Engineer: A bulky tryptophan stands out at the site on our target, a 2Fe-2S ferredoxin from Alphaproteobacteria.

The target sequence is: MVRLRGHHLLCLLTFVGEGYTPAFTGNFRLIAARLSNGEAIEIVEGPDDICVPMLDRPEAHCRNTDIRDRDAWALAAIGERLGIALKAGSILNLDGQRLDALRAAFAAGLIRAACHECEWSGFCTRIARDGFEGTLVQS

The starting minibinder, 77 residues long, is: SHHISRFWRDPRFYRLFFRYLMRYAASGGKGDPEELFRELLEEYREEGEAVDITEEEEEELMEEFLELVAEMKASRQ

The predicted pose of the binder on its target:
């Protein structure tokens, strides 16, 4: 299973294959391929599989305390949209219908409370506005 | 003039665009973001595909880049 924290469920919707470092980007591209092939997600607290290449780097913010609130907001919003309860330990399968539903909600601004303080929020908005073209998580 | 939406539909372009934003962020917001954007365009043109970018499109893309830099700085407080 891919281990993901709450707000990374939002990041995967707009991931276009670029990130903080070549190692981060390469790791996220592999995770995107696993998710695109239907691999299930385990919801976790704290650093997850996406964070692994960044744990030692000073530019990473995976350990910031405000990120826990963003994780909780993302899980609540996504859970409500999908009609399921999501918390640490939950197992989530993102099929094409769920991906489409989450992307539509993201584009409408309905699930983006966790993006409020994200430094990339404007870029992700532009990806959503243009129909998520070039995003790597597909079904 | 032409709409810049075609660049947002071009994976080569918006991946370079985001890479340069990340480079600026990794530097701690140091350096000249206008110069960084010009480097981005130079790299995009050199990737072997002919791209006709008008002066007006370049100015609009520069404004977008600078707006995103400003948003990034505001979020870091």
């Amino acid at each position: 299973m891919v281990r993901l924290r709450g707000h990374h469920l939002l990041c995967l919707l707009t991931f276009v294959g670029e990130g903080y470092t070549p190692a981060f980007t390469g790791n996220f591209r592999l995770i995107a391929a696993r998710l695109s092939n239907g691999e299930a997600i385990e919801i976790v607290e704290g650093p997850d599989d996406i964070c692994v290449p960044m744990l030692d780097r000073p530019e990473a913010h995976c350990r910031n305390t405000d990120i826990r609130d963003r994780d909780a907001w993302a899980l609540a919003a996504i859970g409500e949209r999908l009609g399921i309860a999501l918390k640490a330990g939950s197992i989530l399968n993102l099929d094409g219908q769920r991906l489409d539903a989450l992307r539509a909600a993201f584009a409408a601004g309905l699930i983006r409370a966790a993006c409020h303080e994200c430094e990339w929020s404007g870029f992700c908005t532009r990806i959503a506005r243009d129909g998520f073209e070039g995003t790597l998580v597909q079904s | 003039s032409h709409h810049i939406s075609r660049f947002w539909r071009d994976p080569r372009f918006y991946r370079l665009f985001f890479r340069y934003l990340m480079r600026y962020a990794a530097s701690g917001g140091k350096g000249d973001p206008e110069e960084l954007f010009r480097e981005l365009l130079e790299e995009y043109r050199e990737e072997g595909e002919a791209v006709d970018i008008t002066e007006e499109e370049e100015e609009e893309l520069m404004e977008e880049f600078l707006e995103l830099v400003a948003e990034m700085k505001a979020s870091r407080q």

Analyst: The structures and binding effects, however plausible, are predictions and not measurements. Each variant is compared with the parent sequence, the best design so far. The starting binder has no reliable placement on the target.

Engineer: Give me a call on D10P: keep, cut, or indifferent?

Analyst: Keep; predicted binding improves. The binder now takes a defined position, though its loop residue Pro10 makes no lasting target contact. Proline may help by stiffening the approach to helix 1.

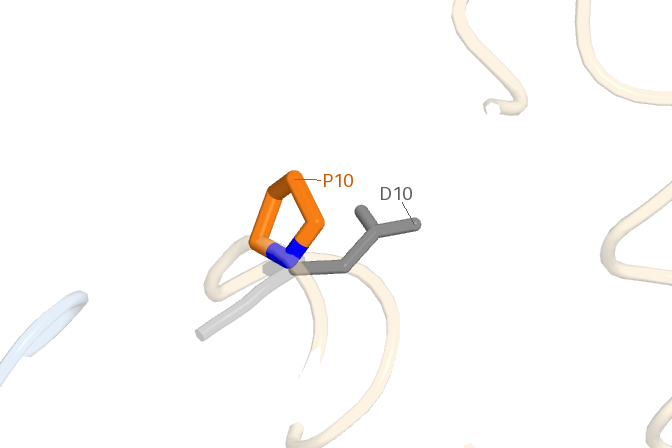
D10P, old side chain gray and new orange, with no target residue (blue in other close-ups) near enough to draw. Only one of the repeated predictions is pictured each time, with dashes for its possible hydrogen bonds; the text follows the consensus of the predictions, so the two can differ.

Engineer: Determine whether binding rises after P11A.

Analyst: No, it is predicted to fall sharply. The binder's Pro11, in helix 1, rests against target Glu133 and Gly134, and with alanine the placement becomes uncertain. The ring probably supplies both fit and rigidity.

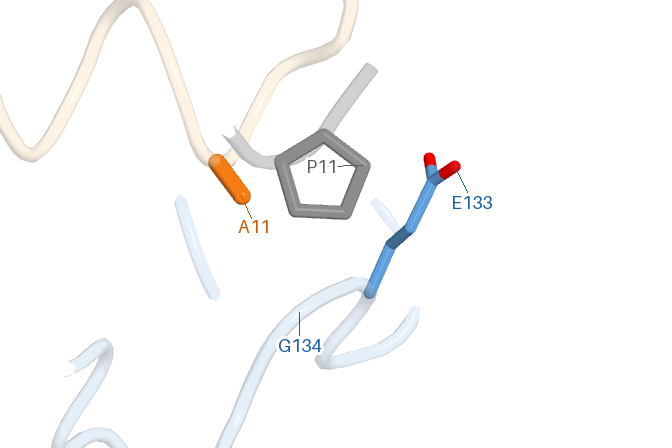
P11A with target Glu133 and Gly134.

Engineer: Assess whether S5A damages binding.

Analyst: It doesn't; computed binding is stable. The binder's loop residue Ser5 only grazes target Asp130, and alanine gives up that apparently dispensable touch. The parent sequence stays.

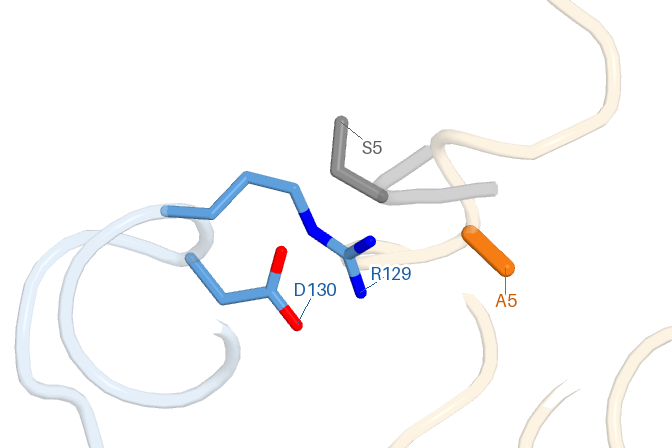
S5A with target Arg129 and Asp130.

Engineer: Does W8H reduce the binder's affinity?

Analyst: No, predicted affinity seems to increase, and the swap joins the parent sequence. The binder's loop loses a faint touch between Trp8 and target Asp130, His8 finds no steady partner, and binder Met22 leaves target Tyr20. These contacts don't explain the gain.

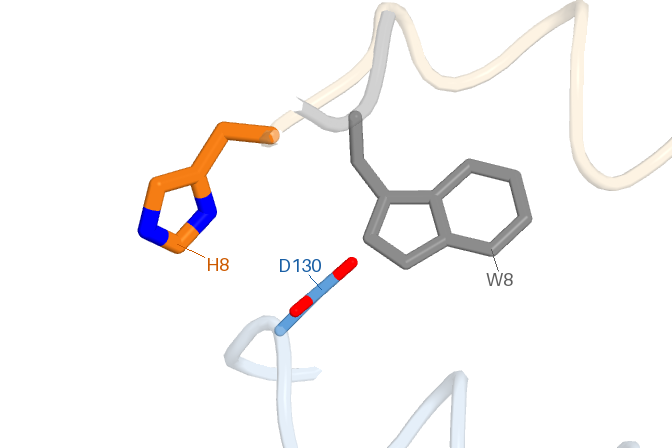
W8H with target Asp130.

Engineer: Does H8K+E71A bind less or more avidly than the parent sequence?

Analyst: Far less avidly, by prediction. Binder position 8 has no stable contact either way, but helix 3 loses the salt bridges from its Glu71 to target Arg126 and its Glu64 to target Arg129. That may outweigh a new bridge from binder Arg9 to target Asp130, though neither swap is isolated.

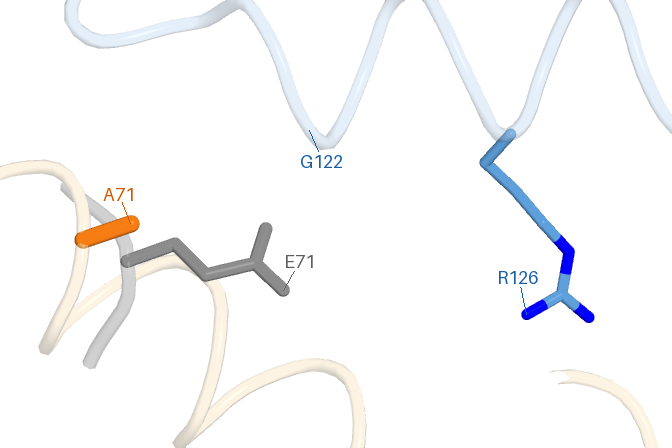
E71A with target Gly122 and Arg126.

Engineer: Keep, cut, or indifferent on E59R?

Analyst: Indifferent; modelled binding is flat, so the swap is left behind. Neither side chain at this helix 3 position engages the target, and a bridge gained between binder Arg9 and target Asp130 brings no evident benefit.

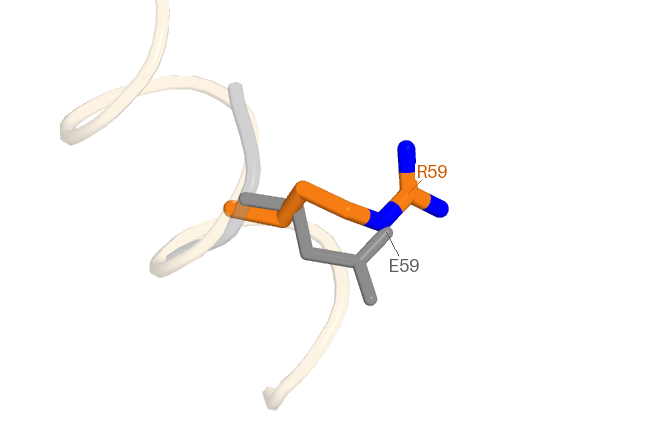
E59R, with no target residue near enough to draw.

Engineer: Does binding rise after E64D?

Analyst: No, it is expected to stay flat, and the binder retains Glu64. Aspartate still lies against target Arg126 and bridges to both it and Arg129, suggesting that charge matters more than length here.

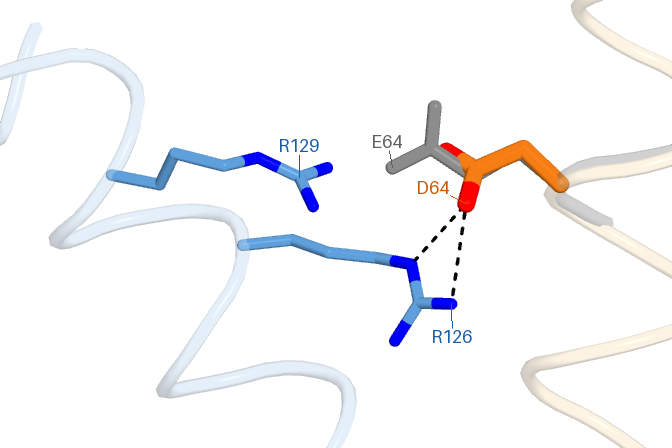
E64D with target Arg126 and Arg129.

Engineer: Assess whether F17A damages binding.

Analyst: It does; predicted binding suffers badly. Binder Phe17 only brushes target Phe123, yet with alanine, binder Pro11 also leaves target Glu133 and Gly134, and binder Tyr14 loses its hydrogen bond to target Asp130. Bulk here may hold helix 1 in position.

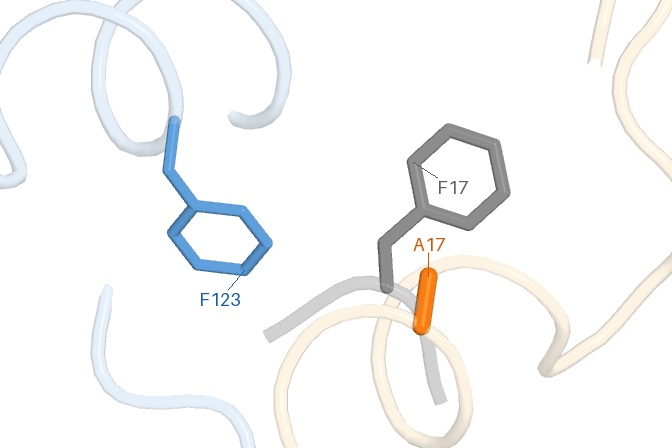
F17A with target Phe123.

Engineer: Does R15Y+L68D reduce affinity?

Analyst: Yes, computed affinity seems to drop steeply, leaving no dependable binding geometry. In the parent sequence, Arg15 lies against target Val16 and Glu18, while Leu68 covers target Gly122, Phe123 and Arg126. Burying an aspartate there could be costly, but either swap may be responsible.

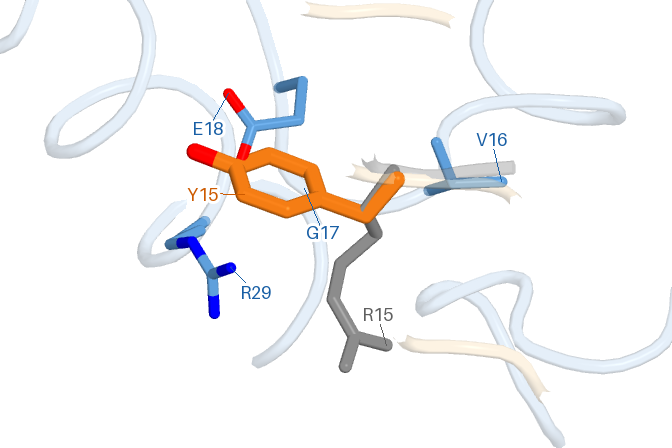
R15Y laid onto the earlier design's pose, with target Val16, Gly17, Glu18 and Arg29.

Engineer: Would F17L+G31A bind less or more avidly than the parent sequence?

Analyst: More avidly, in the prediction, so both swaps carry forward. Binder Leu17 settles against target Phe123, which phenylalanine only skims, and binder Leu21 shifts there from target Trp120 as binder Leu68 leaves it. Binder Phe18 and Met22 gain target Gly19 and Tyr20, respectively. Leucine may fit better, but the binder's Ala31, though out of contact, could contribute by steadying its loop.

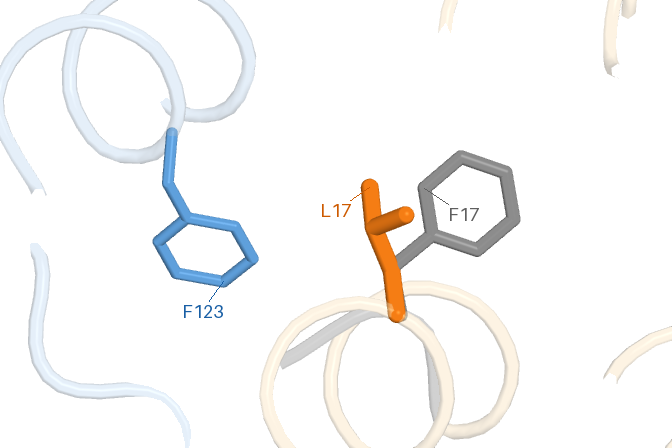
F17L with target Phe123.

Engineer: Give me a call on E46A+V69A.

Analyst: Cut; predicted binding worsens greatly. Neither position, in binder helices 2 and 3, holds the target before or after. Still, binder Pro11 loses target Glu133 and Gly134, and binder Arg15 loses target Val16, so the damage may travel through the binder's fold.

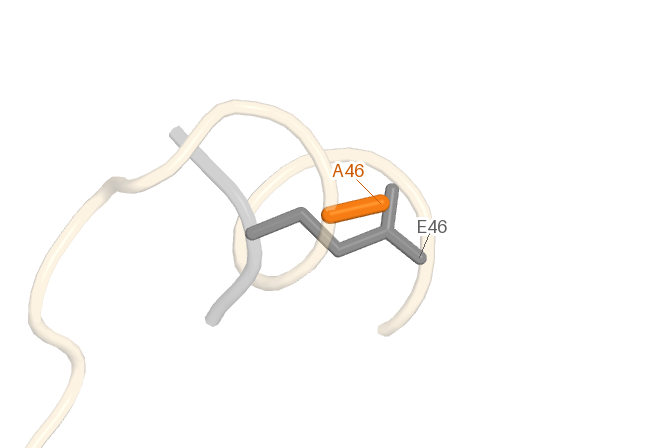
E46A, the old binder laid onto the new pose, with no target residue near enough to draw.

Engineer: Determine whether binding rises after S5F+A25R.

Analyst: No, modelled binding stays flat, and neither swap is adopted. Binder position 5 remains out of contact. In helix 1, Ala25 scarcely reaches target Glu119 and Trp120, whereas arginine forms a salt bridge with Glu119. Rearranged packing nearby may offset that gain.

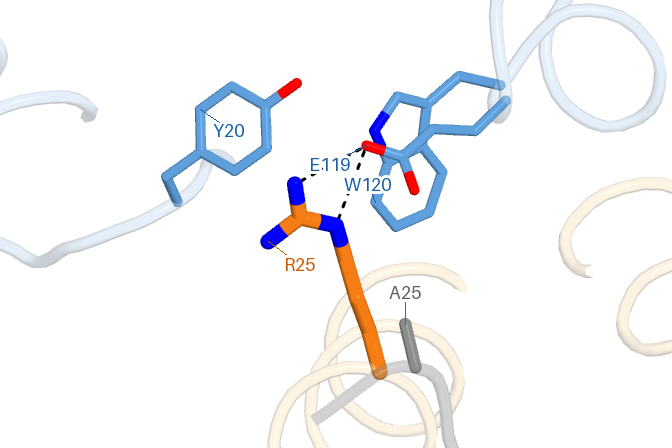
A25R with target Tyr20, Glu119 and Trp120.

Engineer: Is E64K+R76K damaging?

Analyst: It is; predicted binding suffers. Binder Lys76 preserves the bridge to target Glu119, but Lys64 replaces bridges to target Arg126 and Arg129 with a positive charge beside Arg126. The charge reversal is the likelier cause, though the swaps come together.

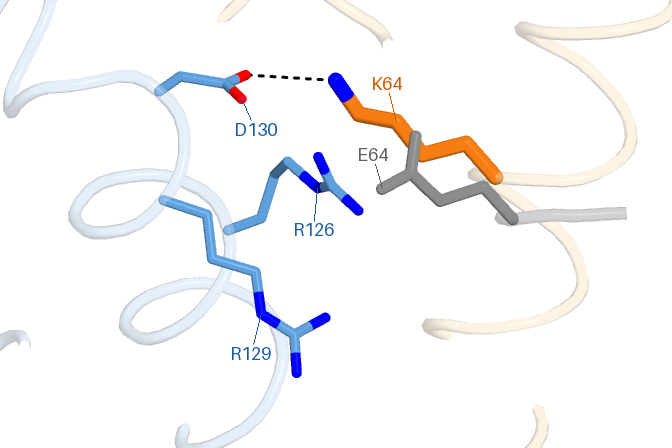
E64K with target Arg126, Arg129 and Asp130.

Engineer: Does R15Y+L68V reduce affinity?

Analyst: Yes, predicted affinity seems to plunge, and the binder has no trustworthy placement. Its Arg15 contacts with target Val16 and Glu18 are in doubt, as are its Leu68 contacts with target Gly122 and Arg126. A second failure casts suspicion on R15Y, but valine might also be too short to replace leucine.

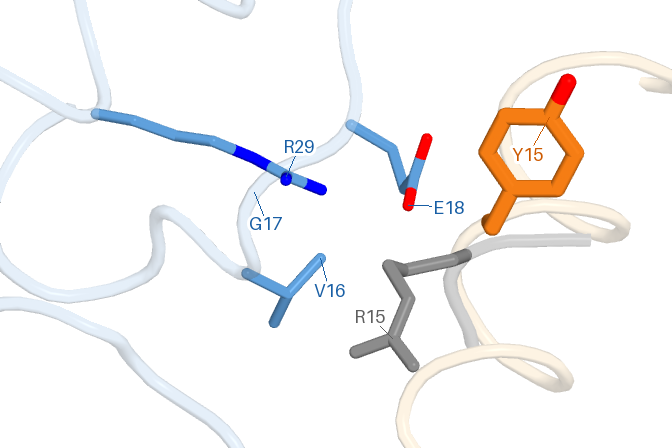
R15Y with target Val16, Gly17, Glu18 and Arg29.

Engineer: Does the E47Q variant bind less or more avidly?

Analyst: About equally avidly, as computed, so the parent sequence stands. Neither residue at this helix 2 position engages the target. Elsewhere, binder Tyr14 gains target Val16 but loses target Phe123, among shifts that apparently balance.

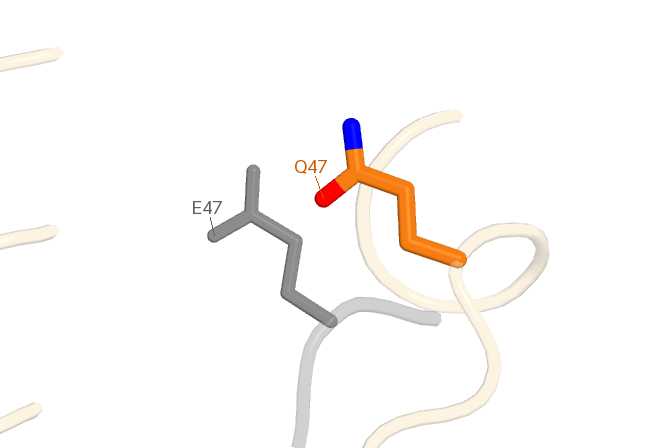
E47Q, the old binder laid onto the new pose, with no target residue near enough to draw.

Engineer: Keep, cut, or indifferent on A25R alone?

Analyst: Indifferent; expected binding is flat, and alanine stays. A glancing touch again becomes a bridge to target Glu119, but binder Arg19 and Met22 lose packing against target Glu18 and Gly19, respectively. The swap seems merely to trade contacts.

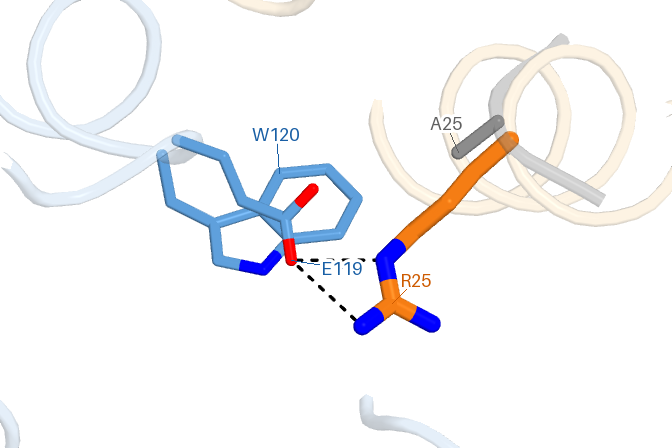
A25R with target Glu119 and Trp120.

Engineer: Does binding rise after R6E+R9Y?

Analyst: No, it falls heavily in the prediction. In the binder's loop, position 6 stays out of contact, while Tyr9 removes a positive charge near target Arg129 and grazes target Glu133. Binder His8 loses the hydrogen bond it makes to that glutamate in the parent sequence. This may contribute, but the blame can't be divided between the swaps.

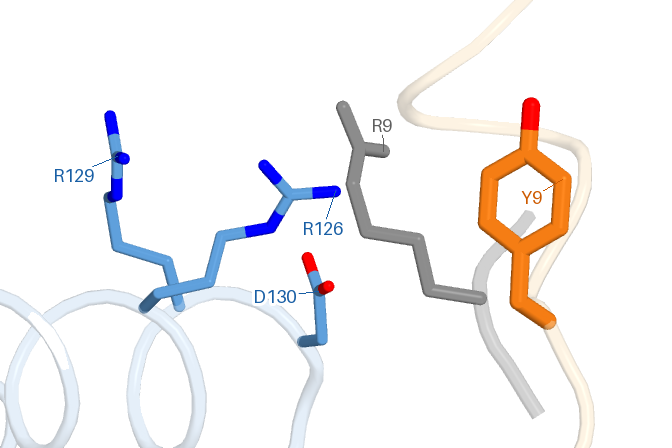
R9Y with target Arg126, Arg129 and Asp130.

Engineer: Assess whether R12L damages binding.

Analyst: It does; modelled binding suffers severely, with no convincing docked arrangement. Binder Arg12, in helix 1, has no persistent target partner, so contacts don't explain the loss.

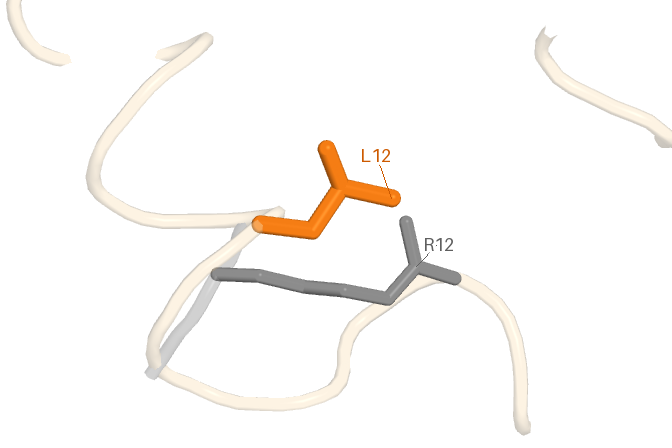
R12L, with no target residue near enough to draw.

Engineer: Which design comes out best overall?

Analyst: The one carrying W8H+D10P+F17L+G31A, which has a confidently modelled interface and is predicted to bind far better than the start.

Its sequence is: SHHISRFHRPPRFYRLLFRYLMRYAASGGKADPEELFRELLEEYREEGEAVDITEEEEEELMEEFLELVAEMKASRQ

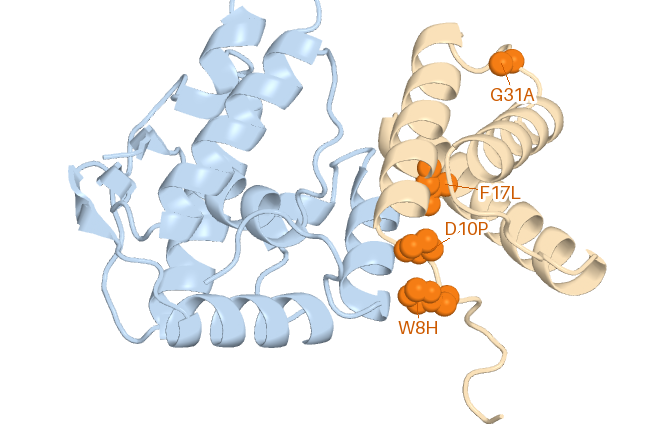
The final complex, target pale blue and binder pale orange, with side chains that differ from the start as orange spheres.

Engineer: What does this target want from a binder?

Analyst: The predictions favor a hydrophobic face on binder helix 1, with Leu17, Phe18, Leu21 and Met22 covering the target patch around Trp120 and Phe123. Binder Tyr14 adds an aromatic ring and hydrogen bonds to target Asp130 and the Arg126 backbone, while binder Arg15 and Arg19 meet target Glu18. Leading into that helix, they favor His8 and prolines at 10 and 11.

On binder helix 3, they favor acidic residues at 64, 67 and 71 around target Arg126, with 64 also reaching target Arg129. Nonpolar Leu68 and Met72 supply that helix's packing, and a basic residue at 76 pairs with target Glu119.

They argue against alanine at binder 11 or 17, leucine at 12 and, less certainly, positive charge at 64. The paired swaps at 15 and 68, 8 and 71, 46 and 69, and 6 and 9 are also best avoided. A binder residue without a target contact is not necessarily free to change.